Designing a minibinder against a Pseudomonas SAM-dependent methyltransferase

The starting design is a 79-residue helical minibinder that rests its first and third helices against a SAM-dependent methyltransferase from Pseudomonas.

Target sequence: MTPVILSRKLTTSLPKIEAEKLCSEFSLWKDDGIGPGDFFGKDTAFARPPEVVRMGIRKVHLETPDVQDLWNAMLEAGKNNPLKFTSDKILVYGSLADLEHAPYLLLTILEPGHDQMEDPYVVRSLGVFYESERQQIGKFFPAGHWMTYGFPGTTD

Starting binder sequence: SLMSDIVWHSYKAFIKISDAKSLEELKEVVEKVKKETKEFVKKLKKAGASEKELELVKPFNKVLAKEAKEQEELLKALQ

This is the structural model for those sequences.
Amino acid sequence: MTPVILSRKLTTSLPKIEAEKLCSEFSLWKDDGIGPGDFFGKDTAFARPPEVVRMGIRKVHLETPDVQDLWNAMLEAGKNNPLKFTSDKILVYGSLADLEHAPYLLLTILEPGHDQMEDPYVVRSLGVFYESERQQIGKFFPAGHWMTYGFPGTTD
Amino acid sequence: SLMSDIVWHSYKAFIKISDAKSLEELKEVVEKVKKETKEFVKKLKKAGASEKELELVKPFNKVLAKEAKEQEELLKALQ
Repeated sequence: MTPVILSRKLTTSLPKIEAEKLCSEFSLWKDDGIGPGDFFGKDTAFARPPEVVRMGIRKVHLETPDVQDLWNAMLEAGKNNPLKFTSDKILVYGSLADLEHAPYLLLTILEPGHDQMEDPYVVRSLGVFYESERQQIGKFFPAGHWMTYGFPGTTD
Repeated sequence: SLMSDIVWHSYKAFIKISDAKSLEELKEVVEKVKKETKEFVKKLKKAGASEKELELVKPFNKVLAKEAKEQEELLKALQ
């Protein structure tokens, strides 16, 4: 079961039920890993600037009501190119691969996602935010406790 | 689940402590977090949590106490 941690921003901005759903869906997606379009679509790394690229944070498009019919139609037609499953609601996340059990950190949701991803100030701020959150998570989620502290709808 | 509830409560408390901007605010936040944690534990007991299950709260209380001390030191250094 893939451990998933919410940033402080997502923890304070999401109702508990929505936070649990996001974490459980993300964990299932990483565990099962294949096929776009059932909640998660296009998933890519950042291409610039170099300091953000080195951090290894990623962005994944989330299914929204306005794209749901299109994504479902593509799935029914057997289309499996993940790059075609796009939306304007984008989850930014990173892998904490240097921590025990390599948890994923869910940073923030960008909406409108395309406009924000094109803004260099926004992208650099995500990098700063990611490093700040890594430090704070180490203070709250001590080594050896990750496996018990994921949002547990995913561990049944 | 029990662990999910404990983590959610404790992480929100941790955020409140980390965000305190003055020594006065920190004192108020710490006292509020202590009260809220006692109420949370009472709710877990009422919902049927065993004493062994309630022991799961203790590591988080230690983390909160450590953060409160570190935040206090930071705020004193900024005076």

Helix 1 supplies most of the interface, meeting target Arg8, Thr11 and Lys16 and the aromatic loop residues Phe140, Phe141, Tyr149 and Phe151. Helix 3 also covers target Phe140 and forms salt bridges with target Lys139. All structures and binding outcomes here are computed, not measured. Each candidate carries mutations made to the incumbent, the best binder design so far.

Problem: Binder Lys12, in helix 1, hydrogen-bonds to the backbone of target Thr11. What does Lys12Ala do?

Solution: Predicted binding is reduced, so Lys12 stays. The candidate cannot be placed reliably on the target. Alanine lacks lysine's reach and side-chain donor, so an anchor is probably lost.

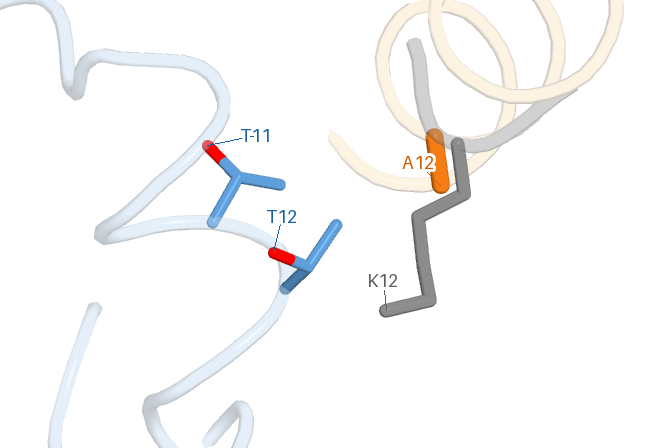
Lys12Ala beside target Thr11 and Thr12, with the old side chain gray, the new one orange and target residues blue. Throughout, dashed lines are the polar contacts of just the one model drawn; the discussion ignores those that don't recur across predictions.

Problem: Binder Tyr11 hydrogen-bonds to the target's Leu6 backbone and touches its Thr11 and Phe140, while binder Phe14 lies against target Lys139 and Phe140. How do Tyr11Trp and Phe14Tyr fare together?

Solution: The modelled interface improves, and this candidate becomes the incumbent. Trp11 keeps the old contacts, reaches target Arg8 and Phe151, and hydrogen-bonds to target Thr11. Tyr14 stays on target Phe140 and hydrogen-bonds to target Gln136. Broader aromatic packing and added polar bonds plausibly help, though neither mutation is tested alone.

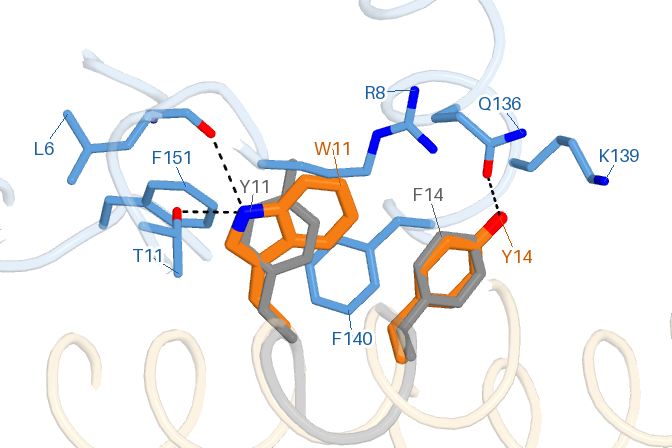
Tyr11Trp and Phe14Tyr among target Leu6, Arg8, Thr11, Gln136, Phe140 and Phe151.

Problem: Binder Val7, in helix 1, nestles among target Phe141, Tyr149, Gly150 and Phe151. What follows from Val7Phe?

Solution: The candidate comes out behind in the prediction and is dropped. Phe7 meets target Phe140, Phe141, Phe151 and Pro152 but leaves Tyr149 and Gly150, and binder Trp11 loses target Phe151. The ring seems too large for valine's niche.

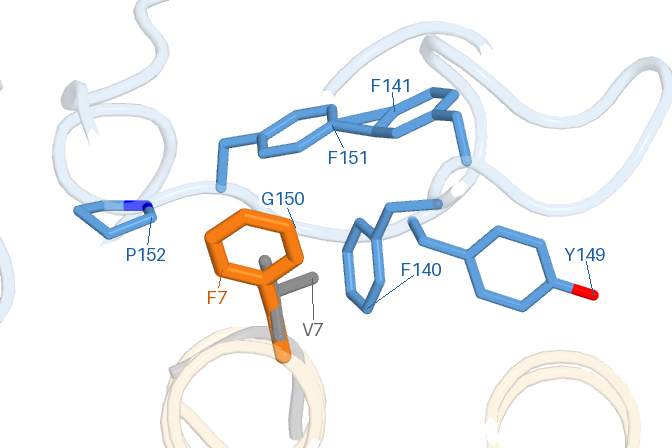
Val7Phe among target Phe140, Phe141, Tyr149, Gly150, Phe151 and Pro152.

Problem: Binder Met3 touches target Thr148 and Tyr149, binder Val7 fills its aromatic niche, and binder Ser18 grazes target Gln136. What happens with Met3Phe, Val7Leu and Ser18Tyr?

Solution: Predicted binding is greatly reduced, and the incumbent stands. No dependable bound arrangement emerges. Three larger side chains may crowd helix 1 off the target, but their effects cannot be separated.

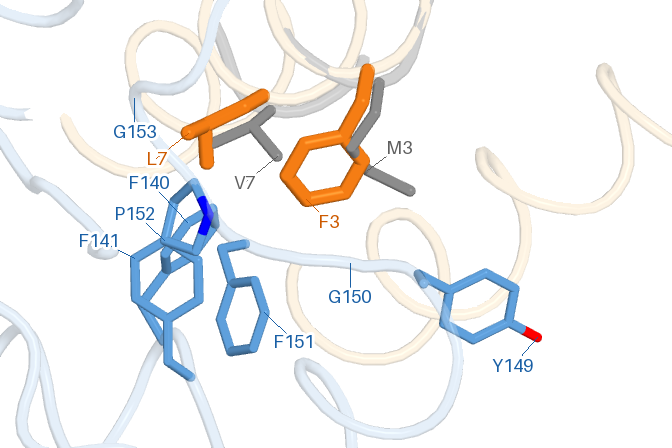
Val7Leu and Met3Phe near target Phe141, Tyr149, Gly150 and Phe151.

Problem: Binder Tyr14 contacts target Gln136 and Phe140, binder Asp19 brushes target Arg8, and binder Glu70 forms a salt bridge with target Lys139. What do Tyr14Phe, Asp19Glu and Glu70Pro do?

Solution: The predicted effect is strongly negative, so the set is discarded. The binding geometry is uncertain. Likely costs include the missing tyrosine hydroxyl, the lost charge at position 70, and a proline interrupting the backbone hydrogen bonds of helix 3.

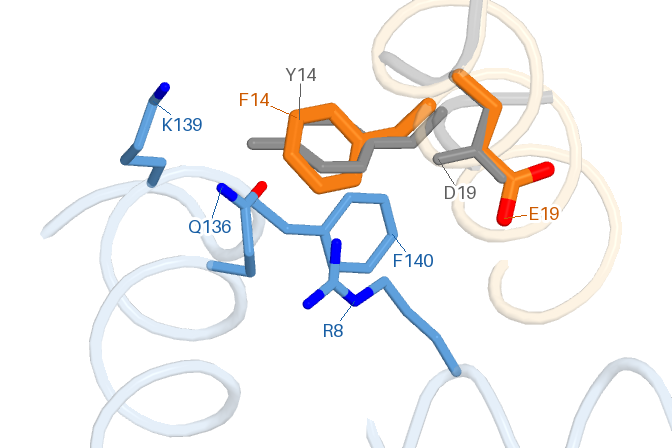
Tyr14Phe and Asp19Glu, laid onto the earlier design's pose, near target Arg8, Gln136, Lys139 and Phe140.

Problem: Binder Asp5 pairs with target Lys16 but lies near the target's like-charged Glu20. Binder Ile15 touches target Arg8, Thr11 and Thr12, and binder Leu56 skims target Tyr149. How do Asp5Ser, Ile15Val and Leu56Ala compare?

Solution: The modelled interface deteriorates, and none is kept. Ser5 has no lasting contact, Val15 loses target Thr12, and Ala56 remains marginal. Binder Trp8 also loses target Thr11, Lys16 and Ala19. Perhaps the salt bridge steadies this end of helix 1, though the other mutations could contribute.

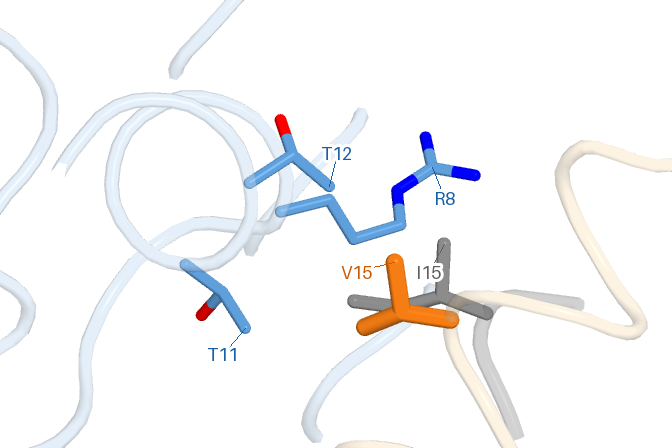
Ile15Val beside target Arg8, Thr11 and Thr12.

Problem: Binder Met3 touches target Thr148 and Tyr149, binder Trp8 spans target Thr11, Lys16, Ala19 and Pro152, and binder Asp19 just reaches target Arg8. What comes of Met3Pro, Trp8Tyr and Asp19Glu?

Solution: This candidate is expected to be a stronger binder and becomes the incumbent. Pro3 retains target Tyr149, Tyr8 retains target Lys16 and Pro152, and Glu19 still only grazes target Arg8. Helix 3 gains packing on target Tyr149 and loses some on target Pro142. These contacts do not clearly explain the gain, although proline is generally easier to accommodate in a helix's first turn.

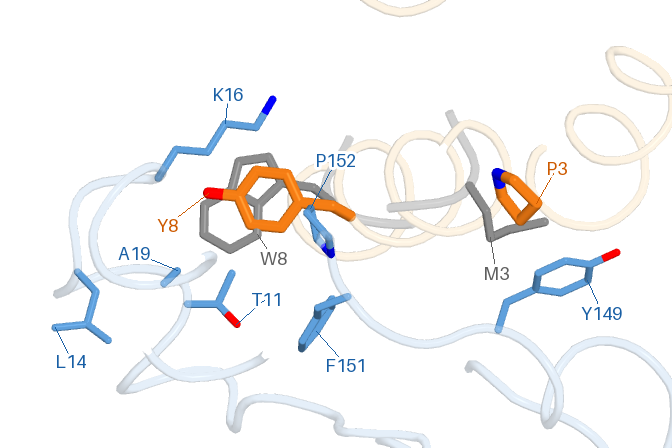
Trp8Tyr and Met3Pro near target Thr11, Lys16, Ala19, Tyr149 and Pro152.

Problem: Binder Ser10, in helix 1, sits against target Phe140. What is the effect of Ser10Tyr?

Solution: Predicted binding is essentially unchanged, and serine stays. Tyr10 touches the same target ring, which binder Val7 now reaches too. There appears to be room for bulk here but little reward for it.

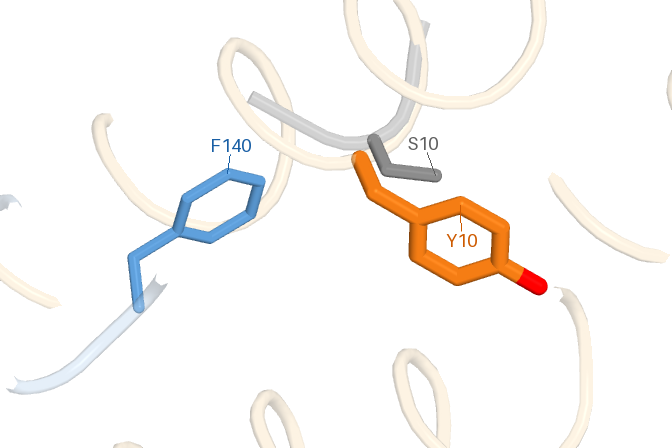
Ser10Tyr beside target Phe140.

Problem: Binder Val63, in helix 3, contacts target Phe140 and Pro142. How does Val63Leu fare?

Solution: The candidate is expected to be a weaker binder, so valine remains. Leu63 keeps target Pro142 but exchanges target Phe140 for Trp146. The shorter side chain probably fits better against Phe140, around which much of the interface gathers.

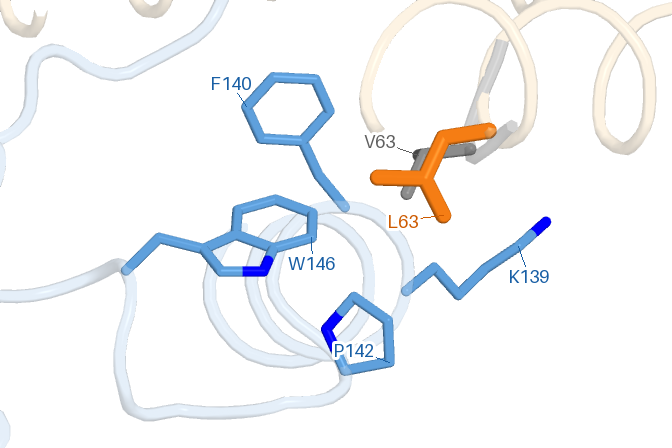
Val63Leu near target Lys139, Phe140, Pro142 and Trp146.

Problem: Binder Thr37, in helix 2, has no persistent target contact, and binder Pro59, in helix 3, touches target Trp146. What do Thr37Ile and Pro59Met do?

Solution: The candidate comes out about level in the prediction and is not adopted. Ile37 remains unengaged, while Met59 meets target Pro142 and His145 instead. One peripheral contact seems about as useful as another.

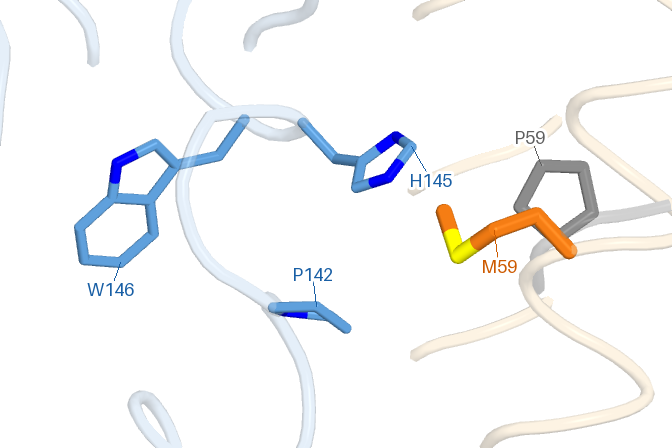
Pro59Met beside target Pro142, His145 and Trp146.

Problem: Binder Ser1, in the terminal loop, hydrogen-bonds to target Thr155 and touches target Asp156, while binder Ser10 adjoins target Phe140. What results from Ser1Leu and Ser10Asp?

Solution: Predicted binding is sharply reduced, and both serines stay. The candidate has no trustworthy placement. Leucine cannot make a side-chain hydrogen bond, and aspartate would be costly to bury against an aromatic ring, so either could be responsible.

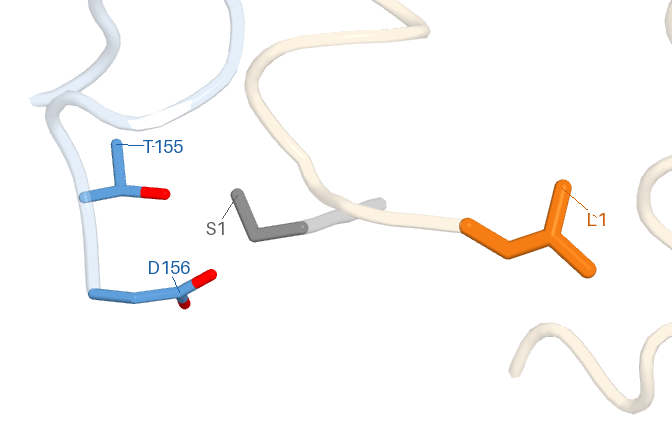
Ser1Leu, laid onto the earlier design's pose, beside target Thr155 and Asp156.

Problem: Binder Ile15, in helix 1, rests on target Arg8, Thr11 and Thr12. What does Ile15Ala do?

Solution: The modelled interface improves greatly, making this the incumbent. Ala15 touches only target Arg8, but its neighbours gain: binder Trp11 reaches target Gln136, binder Lys12 lies against target Thr11, and binder Ser18 hydrogen-bonds to target Arg8. A small, helix-favoring residue probably lets helix 1 settle closer to the target helix.

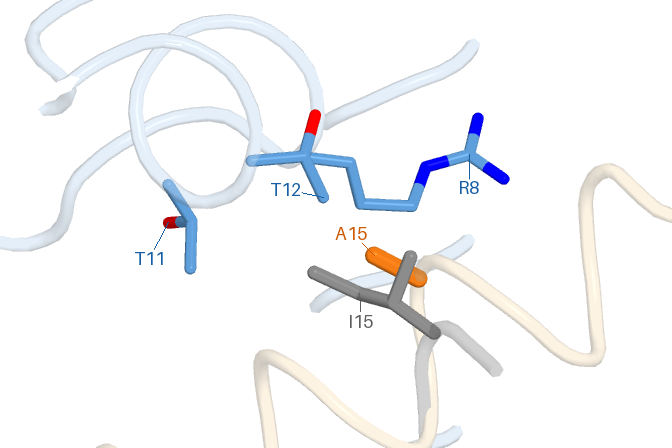
Ile15Ala beside target Arg8, Thr11 and Thr12.

Problem: Binder Ala15 now contacts target Arg8. How does Ala15Val compare?

Solution: It comes out far behind in the prediction, so alanine is retained. Val15 still touches target Arg8, but binder Trp11 loses target Gln136 and binder Ser4 loses target Phe151 and Pro152, although binder Val63 gains target Pro142. Branched near the backbone like isoleucine, valine may prop the helix out of position.

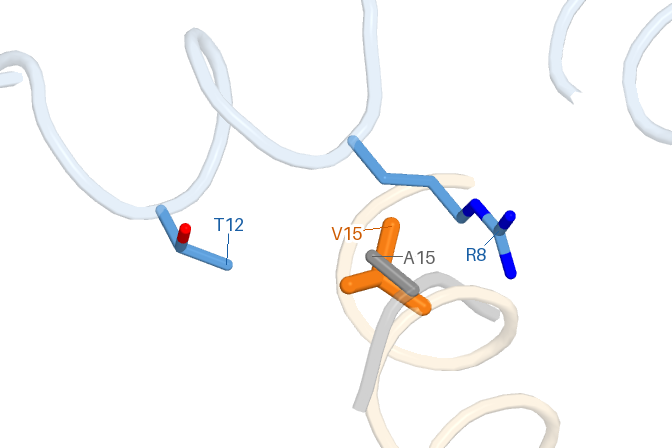
Ala15Val beside target Arg8 and Thr12.

Problem: Binder Val7 sits among target Phe141, Tyr149 and Phe151, and binder Phe60, in helix 3, meets target Phe140 and Tyr149. What happens with Val7Lys and Phe60Leu?

Solution: The modelled interface deteriorates severely, and the incumbent holds. Lys7 forms a salt bridge with target Asp156 but leaves target Phe141, Leu60 makes no stable contact, and binder Pro3 and Ser4 lose packing. The new charge pair apparently cannot repay the disruption of a hydrophobic patch, though each mutation's share is unknown.

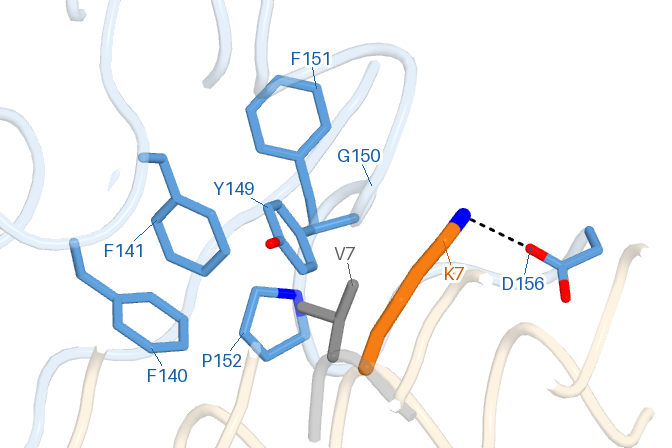
Val7Lys among target Phe141, Tyr149, Gly150, Phe151 and Asp156.

Problem: Binder Pro3 touches target Tyr149, binder Tyr14 hydrogen-bonds to target Gln136 while leaning on target Phe140, and binder Ser18 hydrogen-bonds to target Arg8. What do Pro3Ile, Tyr14Leu and Ser18Arg do?

Solution: A much weaker binder is expected, and the mutations are dropped. The bound position is unresolved. Plausibly, Leu14 sacrifices both ring packing and a hydrogen bond, while Arg18 brings a like charge toward target Arg8.

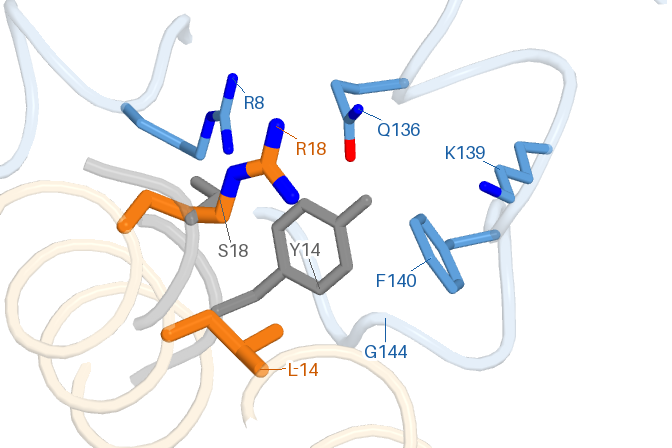
Tyr14Leu and Ser18Arg near target Arg8, Gln136, Lys139 and Phe140.

Problem: Binder Ser10 borders target Phe140, and binder Ala15 borders target Arg8. What follows from Ser10Glu and Ala15Pro?

Solution: The predicted effect is heavily negative, and neither is carried forward. No convincing complex is obtained. Proline may distort the middle of helix 1, and glutamate may be poorly suited to an aromatic neighbour, but the pair does not distinguish these causes.

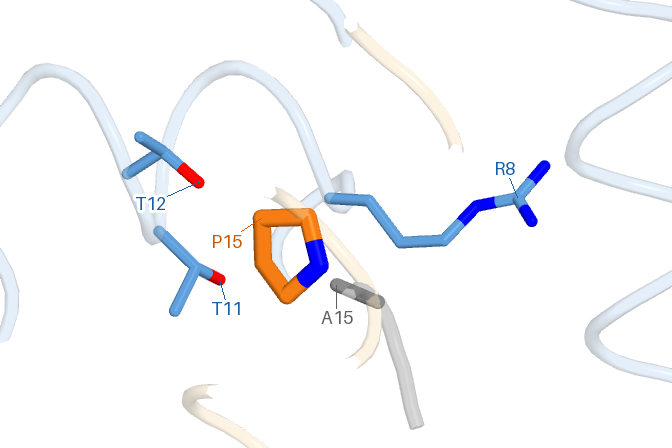
Ala15Pro beside target Arg8, Thr11 and Thr12.

The best design overall carries Met3Pro, Trp8Tyr, Tyr11Trp, Phe14Tyr, Ile15Ala and Asp19Glu. Its predicted binding is greatly improved over the start, and its interface is modelled with confidence.

Final binder sequence: SLPSDIVYHSWKAYAKISEAKSLEELKEVVEKVKKETKEFVKKLKKAGASEKELELVKPFNKVLAKEAKEQEELLKALQ

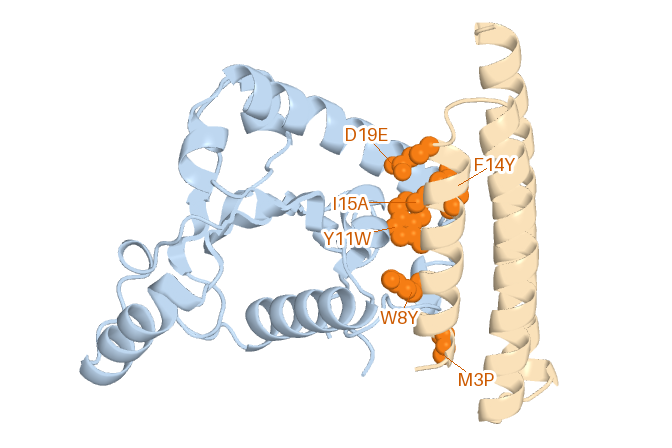
The whole final complex, with the target pale blue, the binder pale orange and side chains that differ from the start as orange spheres.

The predictions favor a binder whose first helix lies close against this target. The clearest preference is for alanine at binder position 15, over isoleucine or valine. Nearby, aromatic side chains that also hydrogen-bond are favored as a pair: Trp11 for target Leu6 and Thr11, and Tyr14 for target Gln136. The target's aromatic loops suit compact valines at binder positions 7 and 63, accompanied by binder Phe60. Binder Pro3, Tyr8 and Glu19 are supported only as a group.

Around this core, the predictions favor keeping binder Lys12 next to target Thr11. The best model also matches the target's positive charges, with binder Asp5 at target Lys16, binder Ser18 and Glu19 at target Arg8, and binder Glu67 and Glu70 at target Lys139.

Single mutations argue against extra bulk at binder positions 7, 15 and 63, whereas position 10 tolerates a ring. With less certainty, because the mutations come in combinations, the predictions also disfavor charge at positions 7 and 10, large residues at 18, and proline at 15 or 70, within the helices.